What makes a better binder for a Gam family protein from Staphylococcus aureus

The target is the host-nuclease inhibitor Gam family protein from Staphylococcus aureus, and the sequence shown may be one domain of it.

Target sequence: MNDLQERELETFEQDDRFKVTDLDSANWAFKKLDAITTKENEINELANKEIERINEWKDKEVEKLQSGKEYLQSLVIEYFRIQKEQDSKFKLNTPYGKVTARKGSKVIQVSNEQEVIKQLEQRGFDNYVK

Starting binder, a 69-residue minibinder: QRHAVFPEKAPAPLRALLYELKYQYGLVKFDGDDDDDVDNLGDDDDTYIFIFLYLPNGIKVYAFPANSQ

Every structure and every effect on binding described here is a reasonable guess from computer modelling; none of it has been measured in a lab.

1. Does combining Y19T with F64E weaken the interaction between the binder and the target? In the starting model, Y19 on the binder's first helix lies against the target's R102 and G104, and its side chain hydrogen-bonds to the backbone of S105. F64, on the third strand, rests on the target's I77 and R81. Yes, the double mutant is predicted to bind less well, and the starting design stays the reference. The model finds no arrangement of the mutant it trusts, so the new contacts can't be read. Both mutations remove an aromatic ring from the interface, which probably costs packing, but the pair can't tell us which loss matters more.

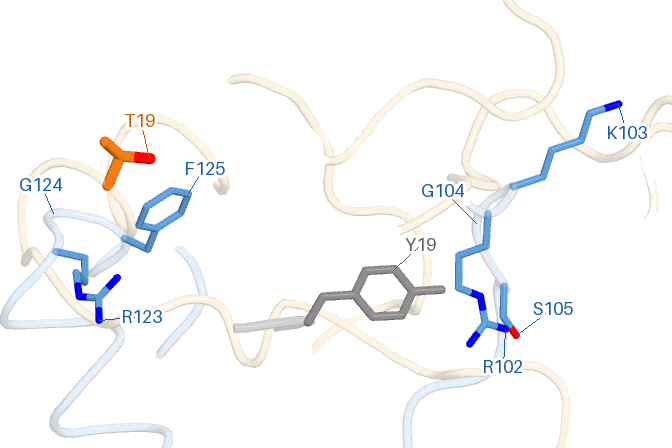
Close-up of Y19T laid onto the earlier design's pose, with the old side chain in gray, the new one in orange and the target's R102, K103, G104, S105, R123, G124 and F125 in blue. The close-ups each come from a single predicted structure, whose polar contacts are dashed; only those that persist from model to model count as bonds in the text.

2. How would binding to the target shift if the binder took on A10K? A10 sits in the loop before the first helix and makes no lasting contact with the target. Binding would probably not shift, so the reference is unchanged. The new lysine does reach the target, lying against I108. A likely reading is that a charged, flexible side chain gains little from a greasy neighbor like isoleucine.

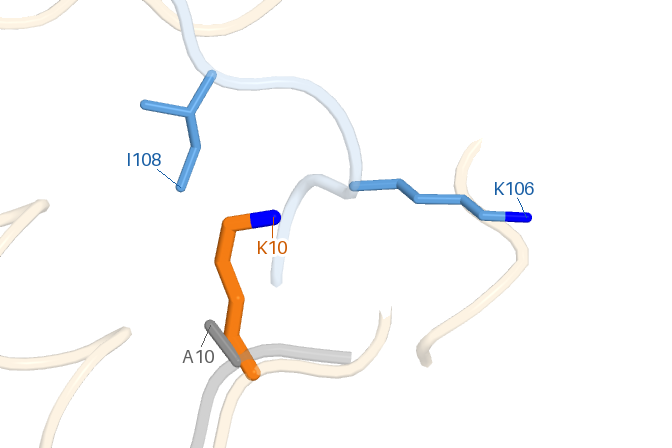
Close-up of A10K, with the target's K106 and I108 drawn.

3. Should I expect F50W to boost binding? F50 is on the binder's second strand, where its backbone pairs with that of the target's R102 and its ring packs against G104. No, expect a decline; the reference keeps its phenylalanine. The modelled mutant has no dependable pose, so its contacts are unknown. Tryptophan is also aromatic but larger, and the space beside G104 may not suit the extra bulk.

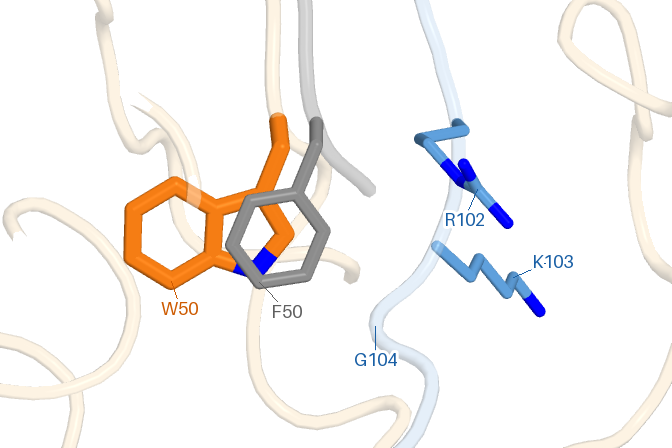
Close-up of F50W, with the target's R102, K103 and G104 drawn.

4. Is the interaction with the target likely to be reinforced by K29Y and F64N together? K29, on the first strand, pairs backbone to backbone with the target's Q109. F64 is the third-strand phenylalanine that covers I77 and R81. No, the interaction is likely undermined, and neither mutation is kept. Once more the model can't place the mutant with confidence. Replacing F64 with a smaller, polar asparagine probably sacrifices greasy contact with I77, although K29Y may share the blame.

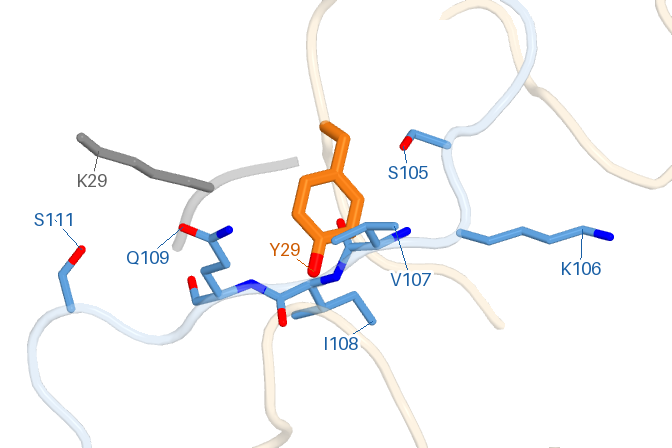
Close-up of K29Y laid onto the earlier design's pose, with the target's S105, K106, V107, I108, Q109 and S111 drawn.

5. True or false: compared with the reference, L21K changes binding to the target very little. L21 is on the first helix, tucked against the target's V116 and Q119. False; binding is predicted to deteriorate, and L21 remains. No trustworthy pose emerges for the mutant. The likely problem is polarity: lysine puts a charge where leucine offered a greasy surface to V116.

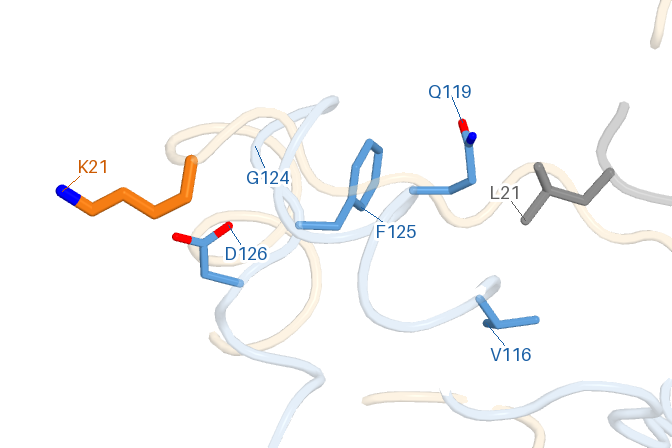
Close-up of L21K laid onto the earlier design's pose, with the target's V116, Q119, G124, F125 and D126 drawn.

6. Does T47I weaken the interaction between the binder and the target? T47 is on the second strand and has no steady contact with the target. No, the modelled interaction tightens, and the T47I mutant becomes the reference. I47 doesn't touch the target either. What appears instead is a backbone-to-backbone hydrogen bond between the binder's D43, in the preceding loop, and the target's G104. The benefit is therefore probably indirect, perhaps because a greasier residue steadies the binder itself, but the contacts don't prove it.

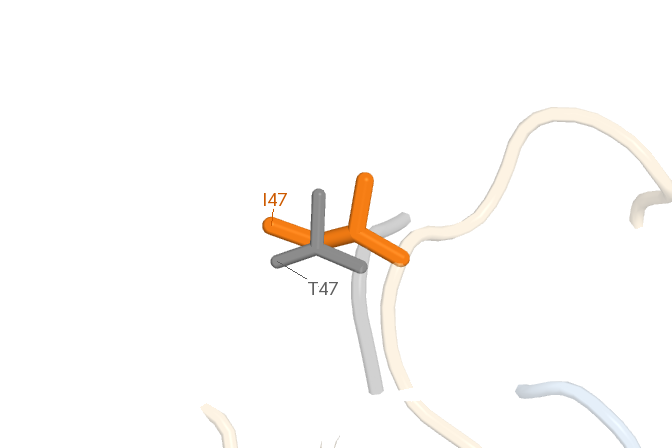
Close-up of T47I, with no target residue near enough to be drawn.

7. How would binding to the target shift if the binder took on E20R? E20, on the first helix, forms a salt bridge with the target's R123. Binding would likely weaken, and by a large margin, so E20 stays. The mutant's pose is too uncertain to list contacts. The charges offer a simple explanation: an attraction between opposites becomes a positive side chain facing another positive one.

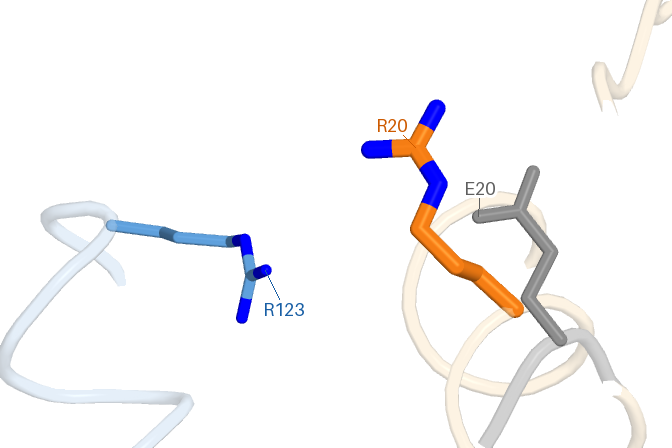
Close-up of E20R, with the target's R123 drawn.

8. Should I expect L14I to boost binding? L14 is on the first helix and packs against two aromatic residues of the target, F125 and Y128. No, expect a decline, so the reference still has leucine here. In the model, I14 touches the same two residues. The losses are elsewhere: the binder's F30 no longer packs on K106, and its D39 gives up a salt bridge with K84. Leucine and isoleucine are alike in size and greasiness, so the contacts at this position don't explain the drop.

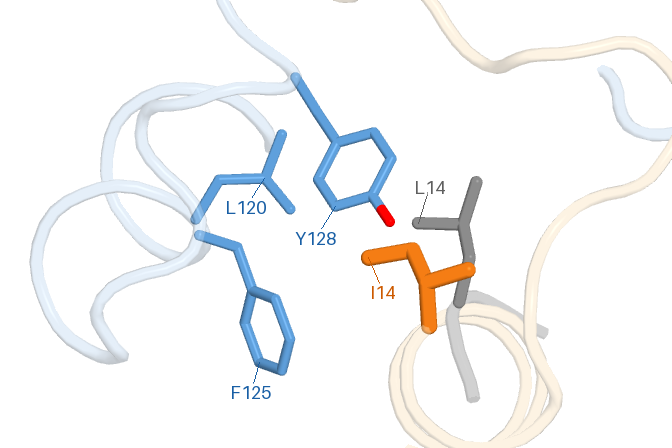
Close-up of L14I, with the target's L120, F125 and Y128 drawn.

9. Is the interaction with the target likely to be reinforced by D46N? D46 lies in the loop leading into the second strand. It packs on the target's G104, and its side chain hydrogen-bonds to that residue's backbone. No, the interaction is likely undermined, and badly; D46 is retained. The model offers no reliable pose for N46. Asparagine is nearly the same size and can still hydrogen-bond, so the missing negative charge is the likeliest culprit.

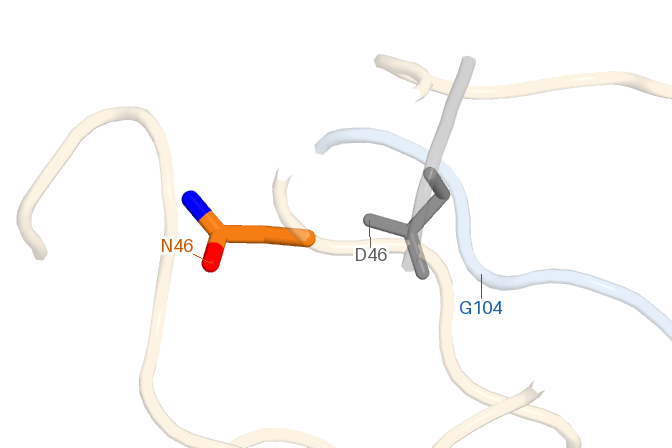
Close-up of D46N laid onto the earlier design's pose, with the target's G104 drawn.

10. True or false: compared with the reference, F52W changes binding to the target very little. F52 is on the second strand, pairing backbone to backbone with the target's T100 while its ring packs against R102. False; binding is predicted to deteriorate sharply, and the mutation is dropped. The mutant can't be placed with any certainty. Since the aromatic character is kept, the added size of tryptophan is the more likely trouble.

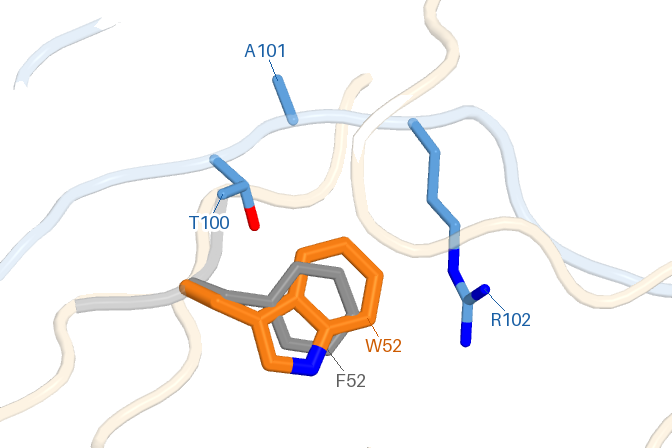
Close-up of F52W, with the target's T100, A101 and R102 drawn.

11. Does I49R weaken the interaction between the binder and the target? I49, also on the second strand, only grazes the target's A101, R102 and K103. Yes, it is predicted to weaken the interaction severely, and I49 stays in the reference. No credible pose is available for the mutant. Arginine would bring a positive charge close to two residues that are already positive, R102 and K103, so repulsion is a reasonable guess.

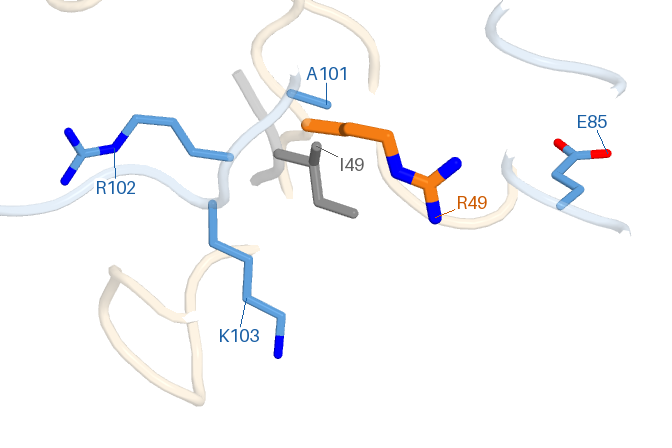
Close-up of I49R, with the target's E85, A101, R102 and K103 drawn.

12. How would binding to the target shift if the binder took on D43F? D43 is in the loop before the second strand, and its backbone pairs with that of the target's G104, the contact that arrived with T47I. Binding would likely weaken a great deal, so D43 remains. The model gives no firm pose for F43. The old contact ran through the backbone, not the acidic side chain, so a large greasy ring may be disturbing the loop that holds it in place.

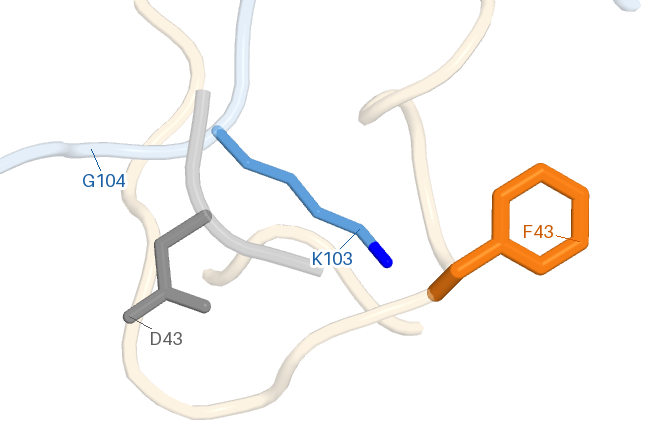
Close-up of D43F laid onto the earlier design's pose, with the target's K103 and G104 drawn.

13. Should I expect F50M plus S68T to boost binding? F50, on the second strand, pairs with the target's R102 through its backbone and packs against G104. S68, near the binder's C-terminal end, just brushes E85. No, expect a decline; neither mutation is carried forward. In the model, M50 keeps the backbone pairing but loses the packing on G104, and T68 has no steady contact. Around them, F6 and F30 now pack on I108 and D31 on V107, while V28 loses V107, K29 loses a backbone pairing with I108, and F30 loses K106. Losing the aromatic ring at position 50 may contribute, though S68T came along with it.

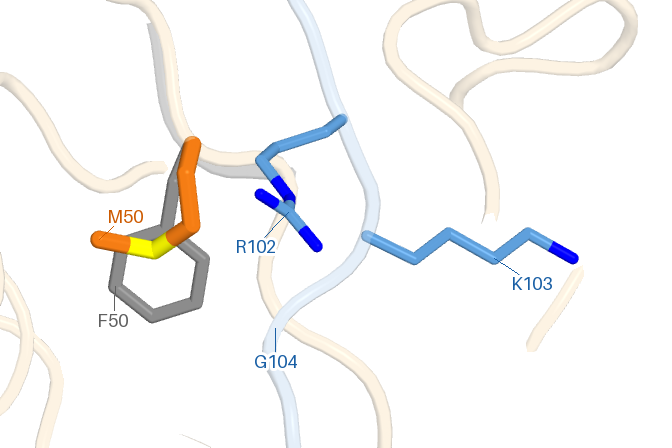
Close-up of F50M, with the target's R102, K103 and G104 drawn.

14. Is the interaction with the target likely to be reinforced by F6Y and L27H together? F6, in the binder's N-terminal loop, packs against the target's L120 and Y128. L27, in the loop after the first helix, pairs with S111 through its backbone and packs on E115 and V116. No, the interaction is likely undermined, and heavily, so both original residues stay. The modelled pose is too doubtful to interpret. Each mutation adds polarity to a greasy contact, which probably hurts, but their separate shares are unknown.

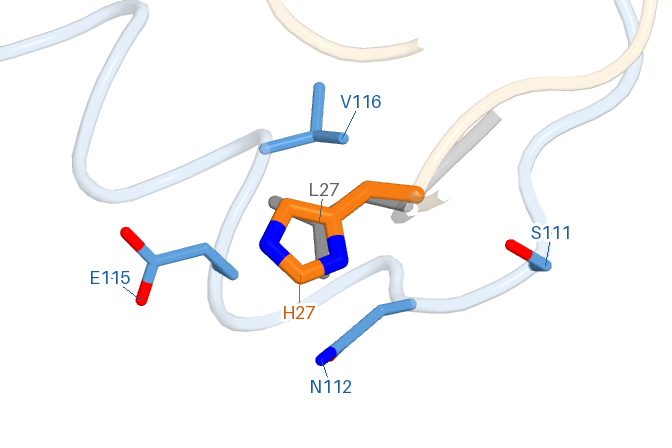
Close-up of L27H, with the target's S111, N112, E115 and V116 drawn.

15. True or false: compared with the reference, P13E together with L17F changes binding to the target very little. Both residues are on the first helix. P13 packs on the target's F125, and L17 lies against R123 and F125. False; binding is predicted to improve, and the double mutant becomes the new reference. E13 now only skims F125, but F17 spreads over Q119, L120, R123 and F125. Elsewhere, the binder's K60 comes near the like-charged R123, and D39 loses its salt bridge with K84. The larger aromatic surface of F17 is a plausible source of the gain, though P13E was never tested apart from it.

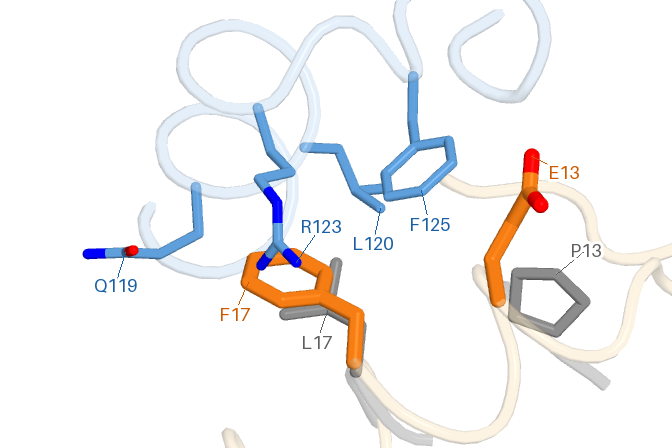
Close-up of L17F and P13E, with the target's Q119, L120, R123 and F125 drawn.

16. Does Y54F weaken the interaction between the binder and the target? Y54, on the second strand, pairs backbone to backbone with the target's K98 and packs on K98 and T100. No, the interaction is predicted to be essentially unaffected, and the reference keeps Y54. F54 holds the pairing and the packing on K98, losing only the touch on T100. The two side chains differ by one hydroxyl group, which seems to add little here.

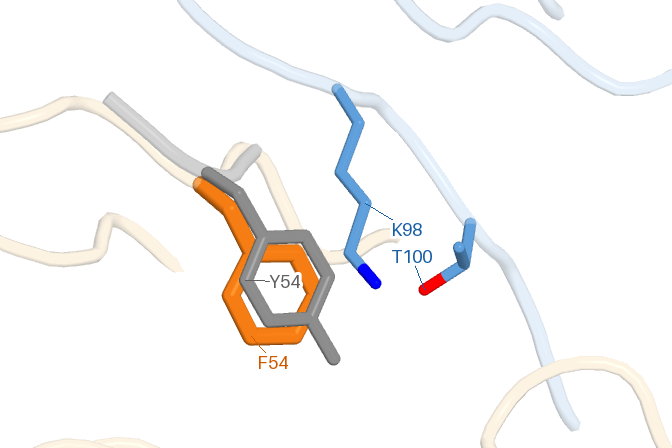
Close-up of Y54F, with the target's K98 and T100 drawn.

17. How would binding to the target shift if the binder took on L53Q? L53, on the second strand, packs against the target's Q73. Binding would probably strengthen, and by a wide margin, so this mutant becomes the reference. Q53 itself has only a glancing contact with Y96 and G97. Other parts of the binder gain: F6 packs on V107, the backbone of V38 hydrogen-bonds to K84, and D39 packs on K89. In exchange, Y19 loses its hydrogen bonds to S105 and F30 its packing on K106. Glutamine's polarity may suit this spot better than leucine's greasiness, but the contacts don't account for so large a gain.

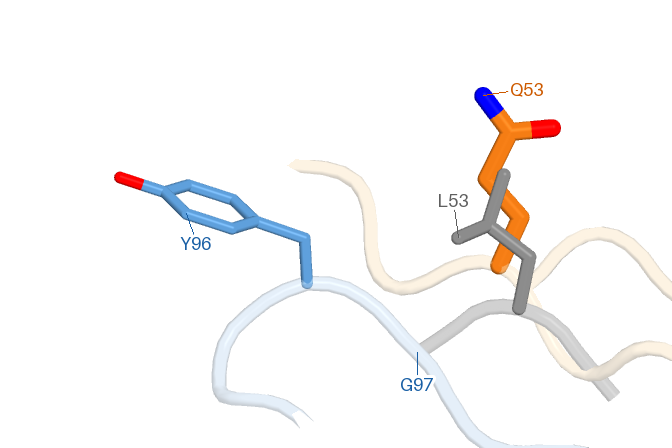
Close-up of L53Q, the old binder laid onto the new pose, with the target's Y96 and G97 drawn.

18. Should I expect G26T to boost binding? G26, in the loop after the first helix, comes only just within reach of the target's S111. No, expect a steep decline; the glycine stays. T26 does gain packing on K106, while F6 picks up I108 and V110 and L18 picks up I108. But F6 loses V107, Y19 loses its packing on R102, and Y23 loses a hydrogen bond to R102. Glycine has no side chain, so even threonine's modest bulk may push this loop out of place.

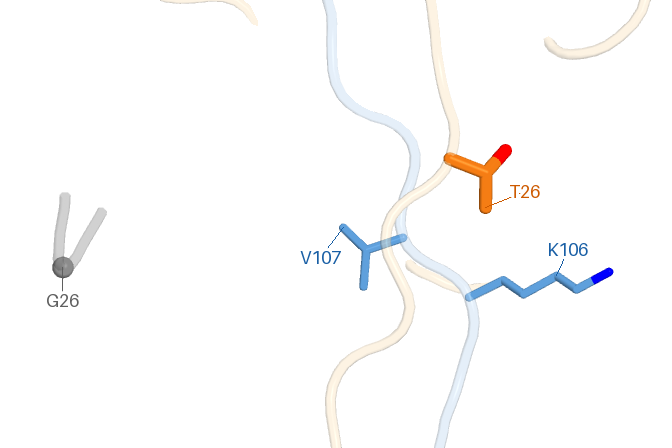
Close-up of G26T, the old binder laid onto the new pose, with the target's K106 and V107 drawn.

19. Is the interaction with the target likely to be reinforced by H3E? H3, in the N-terminal loop, packs on and hydrogen-bonds to the target's E113, and its backbone pairs with that of K130. No, it is likely left as is, and H3 remains in the reference. E3 sits near E113 with the same negative charge, which should be unfavorable, yet the backbone pairing with K130 survives and D31 gains packing on K106. That surviving pairing may be why the swap costs so little.

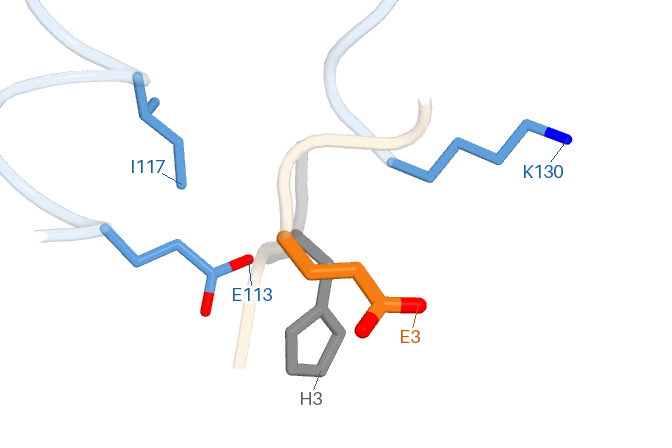
Close-up of H3E, with the target's E113, I117 and K130 drawn.

The overall best is the mutant from paragraph 17, which carries T47I, P13E, L17F and L53Q. It is predicted to bind far better than the starting design, and the model is confident of its interface.

Final binder sequence: QRHAVFPEKAPAELRAFLYELKYQYGLVKFDGDDDDDVDNLGDDDDIYIFIFQYLPNGIKVYAFPANSQ

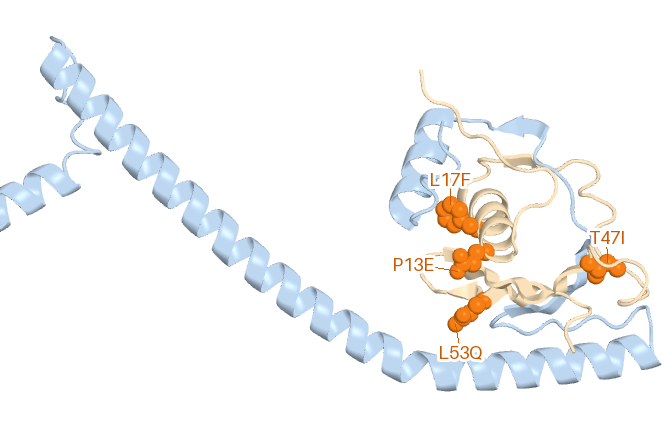
The whole final complex, with the target in pale blue, the binder in pale orange and the side chains that differ from the start shown as orange spheres.

What does this target want from a binder? On the first helix, the predictions favor greasy side chains at L14, F17 and L21, facing a patch that includes the target's L120 and F125. Lysine at 21 fares poorly, and even isoleucine at 14 falls short. Phenylalanine at 17 looks useful, with the caution that it arrived alongside P13E. Position 20 needs a negative charge for R123.

The loop before the second strand meets a positively charged part of the target. In the final model D37, D39 and D44 form salt bridges with K91, K89 and K103. D46 appears to need its full negative charge, and D43 does not tolerate a bulky aromatic.

The second strand pairs with the target backbone to backbone. Those pairings sit further along the target in the final model than in the starting one, so the earlier tests there deserve some caution. Even so, the predictions favor phenylalanine at 50 and 52 over tryptophan, a greasy residue rather than arginine at 49, and glutamine over leucine at 53. Either tyrosine or phenylalanine serves at 54.

F6, L27 and F64 look best left greasy, though each was tested only as part of a pair. G26 should stay small. Positions 3 and 10 accept change without clear reward. Above all, the predictions advise against adding positive charge beside the target's arginines and lysines, polar groups in the greasy patches, or bulk where the fit is already close.